Substitutions in a minibinder against SlyA

The surface that this binder covered on SlyA, a transcriptional regulator from Legionellaceae, was mostly helical. At one end, a helix displayed methionine and tyrosine side chains among polar neighbors. At the other lay a charged patch of lysine, arginine and glutamate.

The target sequence: MSYKSLVNNGLYNMNAFPMVLYETAATWRNLLDKRLKPLGLSQAKWRALLLLSMTKYPLTQIQLAKKLGIEAPTIVGLIDRLTKEGWVIRQDADYDRRVKVICLTEKATLTLDQIQNTAEELSKELLAPLSEAELEACIATLQKIKKTAEESYE

The starting design, an 88-residue minibinder with three helices: SSPRDQRIDALEDGKADLKELVAVLLSSSDPRIRALGRELEGRLDAFVARMEAQLGDDVTAEDVERAREEIDAVVEEFTRRAREVIAQ

Predicted complex (target, then binder):
Amino acid sequence: MSYKSLVNNGLYNMNAFPMVLYETAATWRNLLDKRLKPLGLSQAKWRALLLLSMTKYPLTQIQLAKKLGIEAPTIVGLIDRLTKEGWVIRQDADYDRRVKVICLTEKATLTLDQIQNTAEELSKELLAPLSEAELEACIATLQKIKKTAEESYE
Amino acid sequence: SSPRDQRIDALEDGKADLKELVAVLLSSSDPRIRALGRELEGRLDAFVARMEAQLGDDVTAEDVERAREEIDAVVEEFTRRAREVIAQ
């Protein structure tokens, strides 16, 4: 194998990896969205509800926007629609009554069981071709990349 | 939820899809792929401008379906073009 061939393979992998990662994540998200359509939730809405369910602390609107990767005008509209439809409410934070946090309602909590079950079923289907060792190695690799990326946000 | 709220959500989902792909392409070490990212960014800016021009107007279900089909086609086009550059 020539030196040029080794260098080209390295450049190919560096360029291919971000696209494969993006395509995998986008396809996974769209499959889940398709399965969740009967619940009457848009992709933006079920992603927000899922995120709120996974955090240990209630989030402010700004914190939620940052975690969803969306802009402030967009989160305002999304939270207003979620509130209008009975999925969330704004509450005073326990630590400071002047701070508003976004809390799930009982309606949302009941629906989140269905969302989480659907997500688990999809994960089982998509991960079925992997051995346990392959899955563990993949997770470890992605965690290293994620840590490097997070350290670059200074 | 209202039909208008559902249409707004669908358009915002499409915008987010385009923004994600732009970010991926612009982050590439390959200048040819970064050039695709800049081209797609221009397409996103045009899409956002059309959405903003339609604020305050009635957006029909047909408008949303057409916009979503357009977005999906653009994502597929640029994903394909990026893969072709990478395979060279």

Nothing here was measured in an experiment: both the structures and the effects on binding were computed. Each candidate was made by substituting residues in the best binder so far, called the parent, and was then compared with it.

1. D13N was predicted to bind worse than the starting design, which remained the parent. Asp13, on the binder's first helix, had formed a hydrogen bond to the backbone of the target's Ala44. Asparagine is nearly the same size but neutral, and generally a weaker partner for a backbone NH. That suggested the charge mattered, although the candidate could not be placed reliably enough to see its contacts.

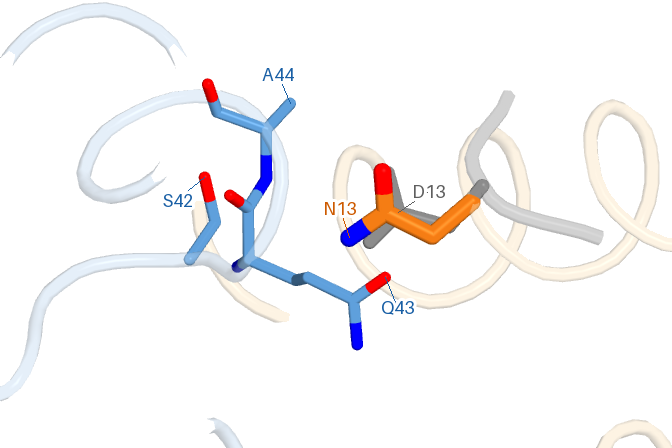
D13N near the target's Ser42, Gln43 and Ala44, with the old side chain in gray, the new one in orange and target residues in blue. The close-ups each come from a single predicted structure, whose polar contacts are dashed; only those that persist from model to model count as bonds in the text.

2. S1K and I86V together were computed to be unfavorable and were dropped. Ser1, at the binder's tip, had hydrogen-bonded to the target's Glu85, while Ile86 on the third helix had nestled among the target's Tyr12, Asn15, Ala16 and Met19. The smaller valine may have filled that site less well, but with no dependable model of the complex and both changes made at once, neither could be singled out.

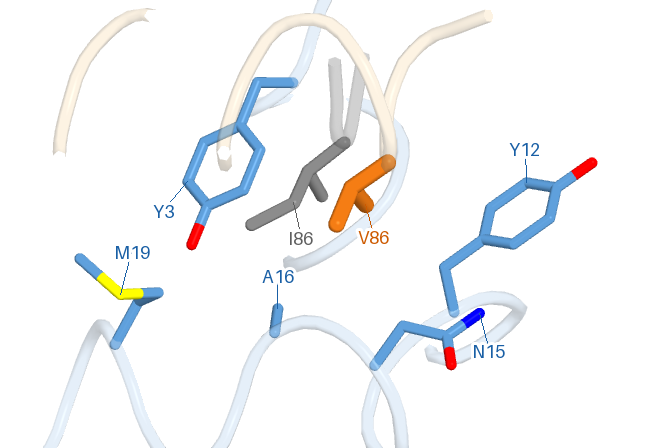
I86V with the target's Tyr3, Tyr12, Asn15, Ala16 and Met19.

3. L21F was expected to hurt binding, so the parent stayed. The binder's Leu21, on the first helix, had rested against the target's Met19 and Tyr22. Phenylalanine is also hydrophobic, but its broad, rigid ring may have fitted that space poorly. How this candidate sat on SlyA was uncertain.

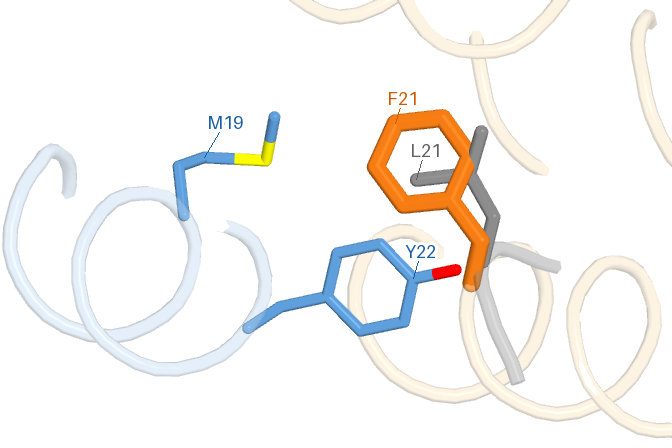
L21F beside the target's Met19 and Tyr22.

4. L21M, at the same position, was predicted to bind worse and was set aside. Methionine offered the target's Met19 and Tyr22 a flexible, unbranched chain, but no trustworthy arrangement emerged. Taken with the phenylalanine result, this suggested that leucine's shape counted as well as its hydrophobicity.

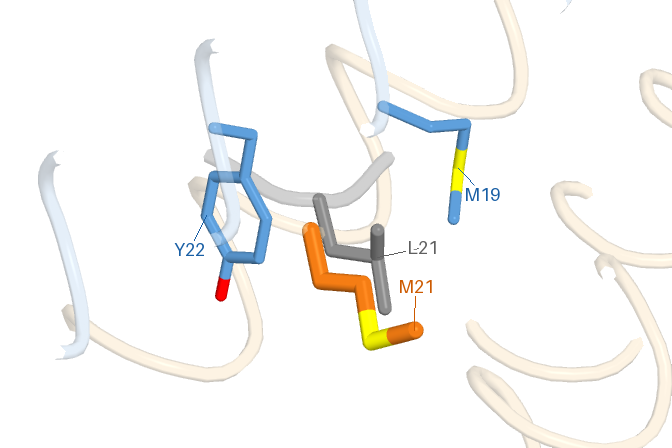
L21M beside the target's Met19 and Tyr22.

5. The computed effect of V24I was unfavorable, and valine was retained. Val24, on the binder's first helix, had lain against the target's Pro18, Met19 and Tyr22. Isoleucine's extra carbon may have crowded this hydrophobic spot, though the new complex was too uncertain to show a clash.

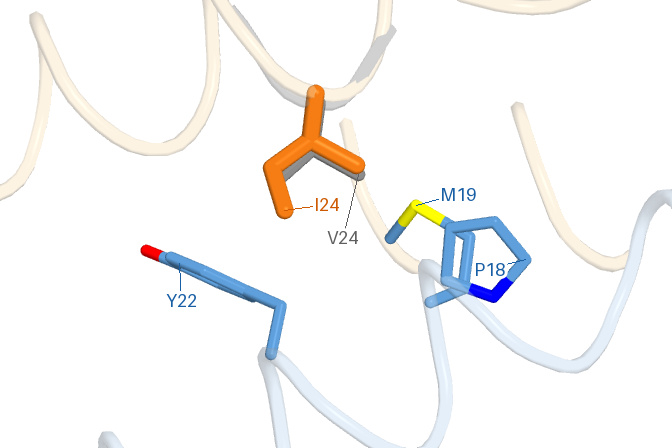
V24I with the target's Pro18, Met19 and Tyr22.

6. I33K was expected to hurt and was not kept. Ile33, on the binder's second helix, had leaned on the target's Asn15. Lysine's contacts could not be established. It replaced a compact hydrophobic group with a long, charged one, which could have disturbed either that contact or the binder's own packing.

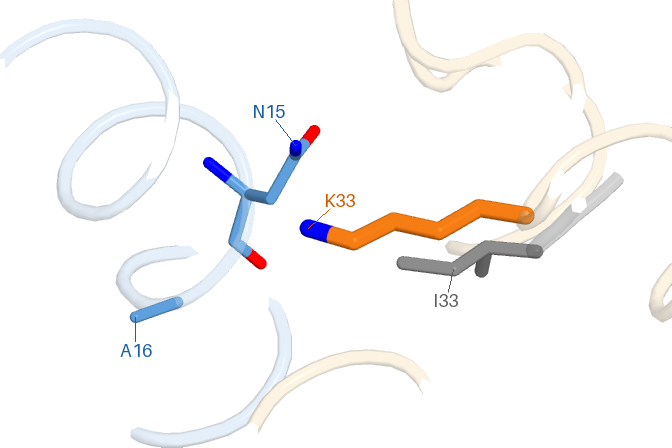
I33K, laid onto the parent's pose, near the target's Asn15 and Ala16.

7. D5T left predicted binding about the same, and the parent was unchanged. On the binder's first helix, Asp5 had touched the target's Arg81 and formed a salt bridge with its Lys84, but had also sat near its negatively charged Glu85. A neutral threonine would remove attraction and repulsion together, so the effects may have canceled. Without a reliable placement of the candidate, that reading stayed tentative.

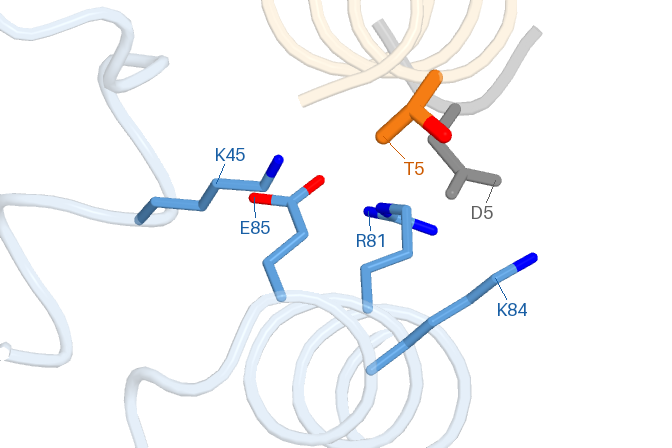
D5T with the target's Lys45, Arg81, Lys84 and Glu85.

8. A35E was computed to be roughly neutral and was not adopted. Neither alanine nor glutamate at this position on the binder's second helix made lasting contact with SlyA, so the added charge apparently had no partner on the target.

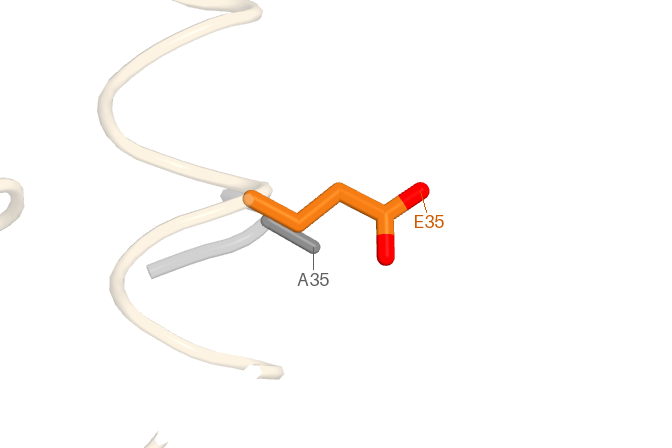
A35E, with no target residue close enough to be drawn.

9. T79R was predicted to bind far better and became the parent. Thr79, on the binder's third helix, had touched the target's Met19 and Glu23. Arginine kept those contacts and also reached the target's Tyr22, lying against it and forming a hydrogen bond. Its long stem and polar tip plausibly suited a site that mixed hydrophobic and polar groups. Elsewhere, the binder's Asp9 lost its hydrogen bond to the target's Ser42, and the binder's Leu21 and Val24 drew away from the target's Met19 and Pro18, respectively. Those losses were apparently outweighed.

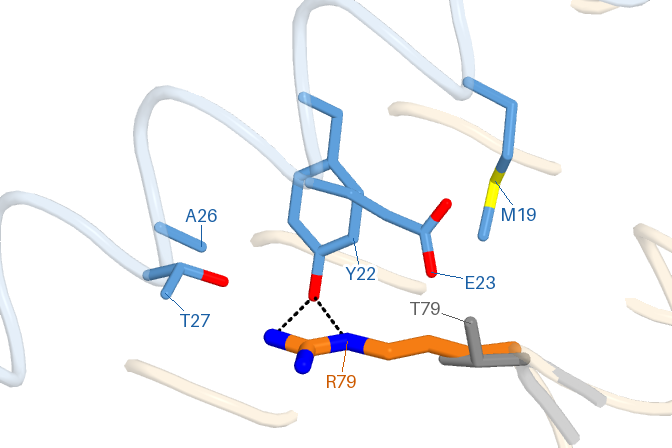
T79R with the target's Met19, Tyr22, Glu23, Ala26 and Thr27.

10. V75Y was computed to be strongly unfavorable relative to the new parent and was discarded. Val75, a helical turn from Arg79 in the binder, had only grazed the target's Tyr22. A bulky tyrosine might have crowded the neighboring arginine's contacts, but the candidate had no well-defined position on SlyA from which to judge.

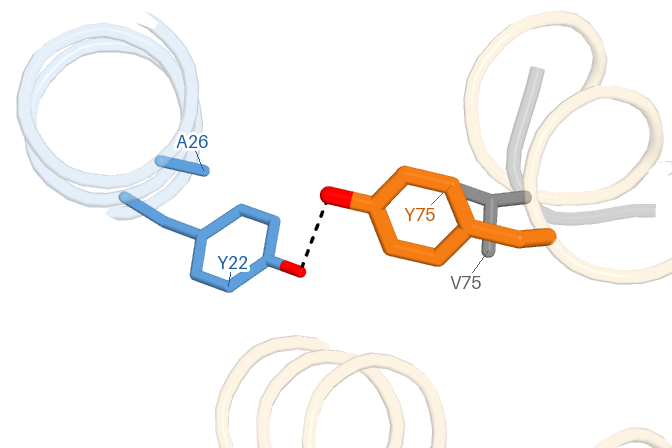
V75Y near the target's Tyr22 and Ala26.

11. E12D and S27G together were expected to help, and both were carried forward. On the binder's first helix, Glu12 had rested on the target's Thr74, whereas the shorter Asp12 formed a salt bridge with the target's Arg81. Position 27, at the end of that helix, had no persistent target contact as serine or glycine. The new charge pairing was a plausible explanation, but neither substitution was tried alone.

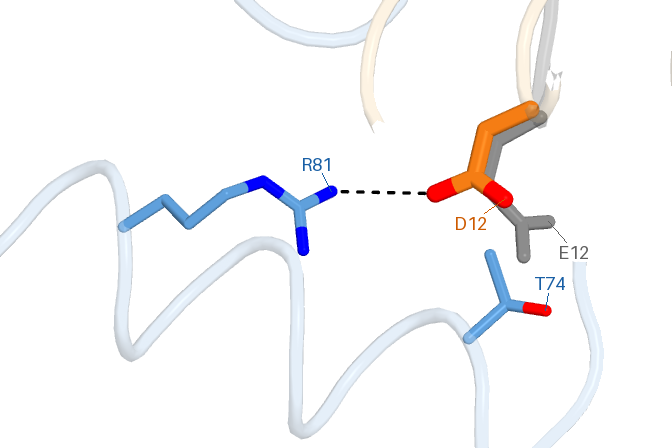
E12D with the target's Thr74 and Arg81.

12. With V85I, predicted binding was essentially unchanged, so the parent kept its valine. Neither side chain at this third-helix position engaged SlyA consistently. A hydrogen bond appeared between the binder's loop residue Asp30 and the target's Asn15, without an evident net benefit.

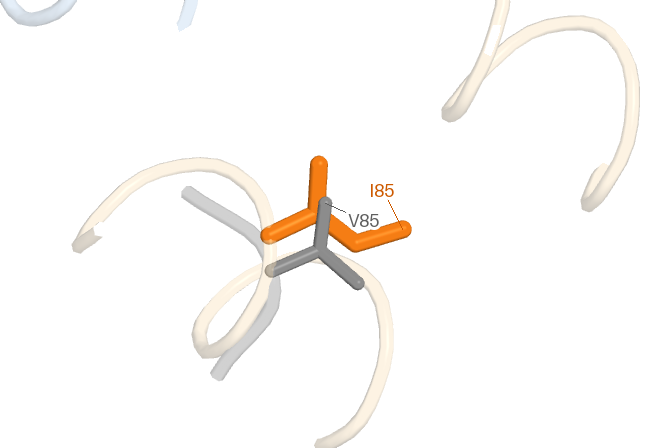
V85I, with no target residue near enough to show.

13. R79P was predicted to bind far worse, and arginine stayed. Proline still touched the target's Met19 and Glu23 but lost both the packing and the hydrogen bond with its Tyr22. The binder's Ile86 also lost contact with the target's Met19, and the binder's Asp9 no longer lay against the target's Arg81 or near its Glu85. Losing the tyrosine interaction probably contributed, and proline may also have distorted the third helix, since it lacks a backbone NH.

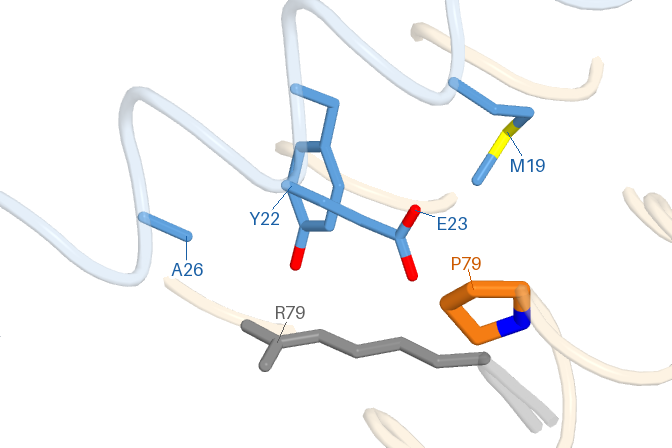
R79P with the target's Met19, Tyr22, Glu23 and Ala26.

14. D9E and D17E, both on the first helix, were computed to be unfavorable as a pair and were dropped. The binder's Asp9 had formed salt bridges with the target's Lys45 and Arg81. Glutamate kept these, added packing against that lysine and hydrogen-bonded to the target's Ser42. Binder position 17 went from brushing the target's Tyr22 and Gln43 to brushing its Tyr22 and Asn30. Although the binder's Ser1 gained a backbone hydrogen bond with the target's Glu85, the binder's Asp5 and Asp12 lost their salt bridges to the target's Lys84 and Arg81, respectively. The local gains may have come at the expense of the wider charge network, though the effects of the substitutions could not be separated.

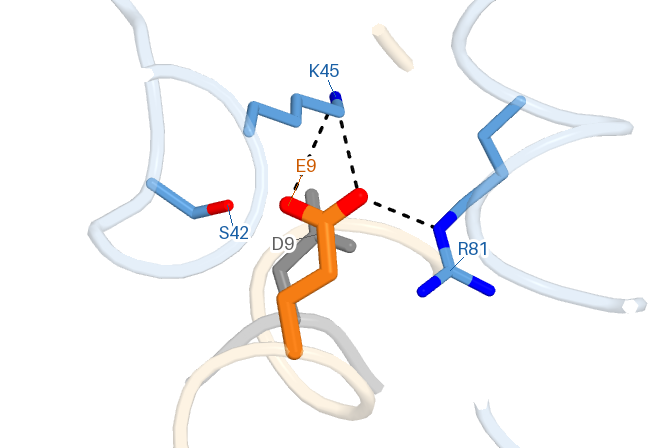
D9E with the target's Ser42, Lys45 and Arg81.

15. K15Y combined with E20A was expected to hurt greatly, and neither was kept. On the binder's first helix, Lys15 had only skimmed the target's Thr74, while Glu20 had lain against the target's Tyr22 and formed a salt bridge with its Arg29. Alanine cannot make that bridge and offers little packing surface. This was a plausible cost, but the new complex was poorly defined, and the added tyrosine could also have been responsible.

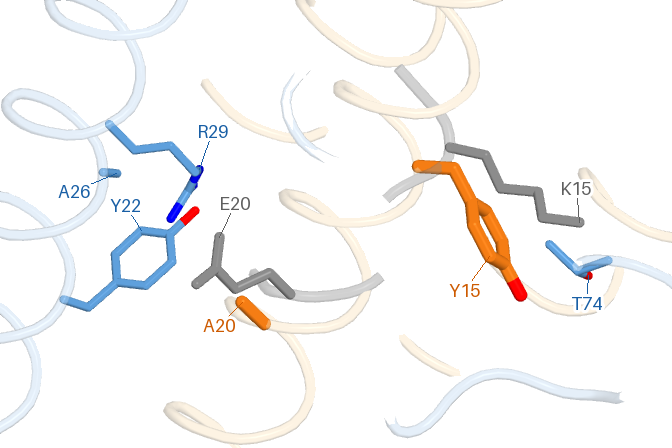
E20A and K15Y with the target's Tyr22, Ala26, Arg29 and Thr74.

16. K15N was predicted to bind about as well as the parent, which stayed in place. Lysine's faint contact with the target's Thr74 gave way to no regular contact for asparagine. The lysine thus seemed dispensable in this parent, though that did not establish whether the much larger tyrosine had been tolerated.

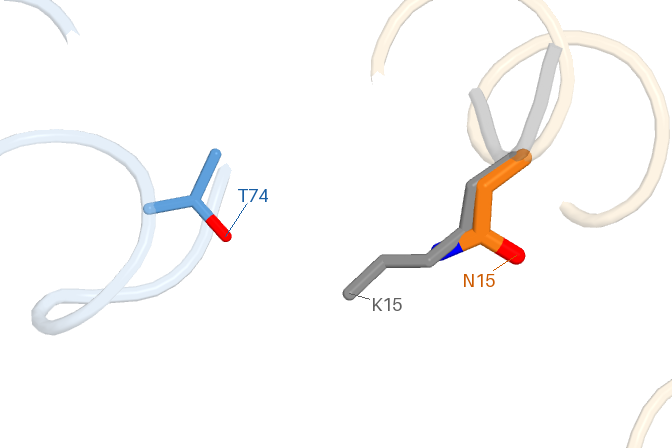
K15N near the target's Thr74.

17. R79L was computed to be strongly unfavorable and was rejected. Leucine touched the target's Tyr22 and Glu23, but lacked arginine's hydrogen bond to that tyrosine and its contact with the target's Met19. The binder's Leu25 picked up contact with the methionine without making up the difference. Simply touching Tyr22 therefore seemed insufficient: of threonine, proline, leucine and arginine, only arginine had also hydrogen-bonded to it, and only arginine brought a positive charge near the target's Glu23.

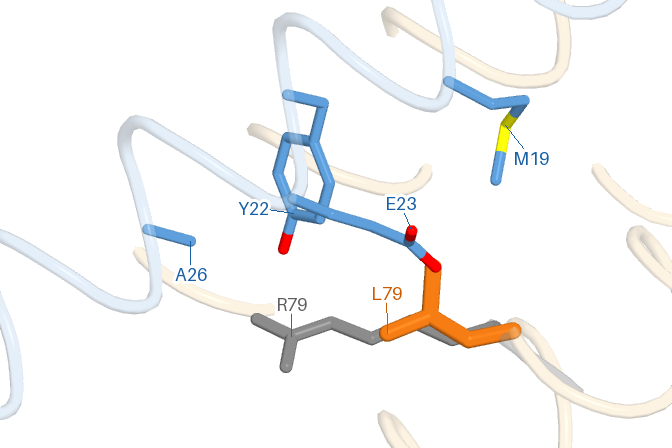
R79L with the target's Met19, Tyr22, Glu23 and Ala26.

18. Q54L was predicted to bind better and was kept. Position 54, on the binder's second helix, made no sustained contact with SlyA before or after. New contacts appeared on the first helix instead: the binder's Asp9 settled against the target's Lys45, the binder's Asp12 touched the target's Thr74, and the binder's Lys15 hydrogen-bonded to that same threonine. Leucine may have altered how the binder's helices packed together, but its own contacts did not explain the result.

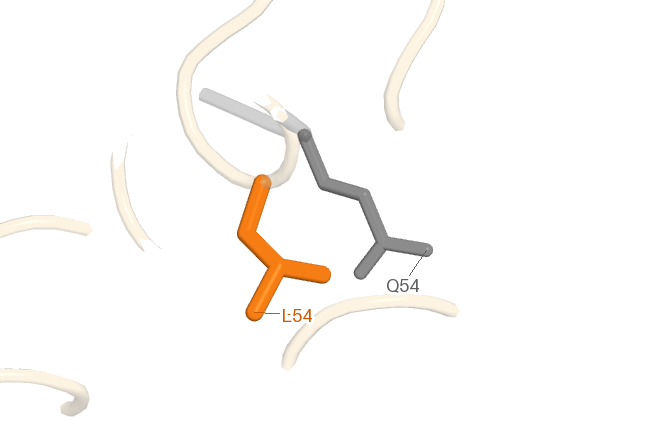
Q54L, with no target residue close enough to appear.

The best design overall carried T79R, E12D, S27G and Q54L. It was predicted to bind far better than the starting design, and its interface was modelled with confidence.

The final sequence: SSPRDQRIDALDDGKADLKELVAVLLGSSDPRIRALGRELEGRLDAFVARMEALLGDDVTAEDVERAREEIDAVVEEFRRRAREVIAQ

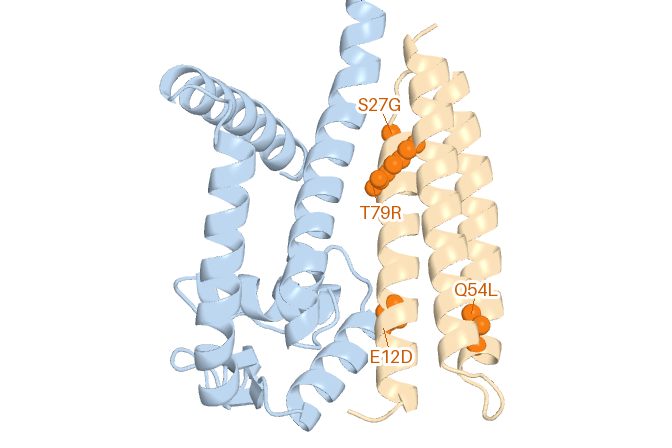
The whole final complex, with the target in pale blue, the binder in pale orange and the side chains that differ from the start as orange spheres.

On SlyA's methionine and tyrosine patch, the predictions favored hydrophobic packing combined with a long, hydrogen-bonding side chain. The clearest preference was for arginine at binder position 79, reaching across the target's Met19 to its Tyr22. Around it, they favored keeping the binder's Leu21 and Val24 against that tyrosine, along with Ile33 on the second helix. The final model also placed the binder's Ala82 and Ile86 on the target's Met19, and paired the binder's Glu20 and Arg83 with the target's Arg29 and Glu23, respectively, though none of these binder residues was varied alone.

On the charged patch, the predictions favored short acidic side chains along the binder's first helix: Asp13 for the target's backbone at Gln43 and Ala44, Asp9 for the target's Lys45 and Arg81, and Asp12 for that same arginine. The support for Asp9 and Asp12 came from paired substitutions and was less direct. Away from the interface, leucine was preferred to glutamine at binder position 54. The changes to avoid in the binder, by these predictions, were replacing Arg79, neutralizing Asp13, putting lysine at position 33, reshaping Leu21, and adding bulk at positions 24 or 75 beside the target's Tyr22.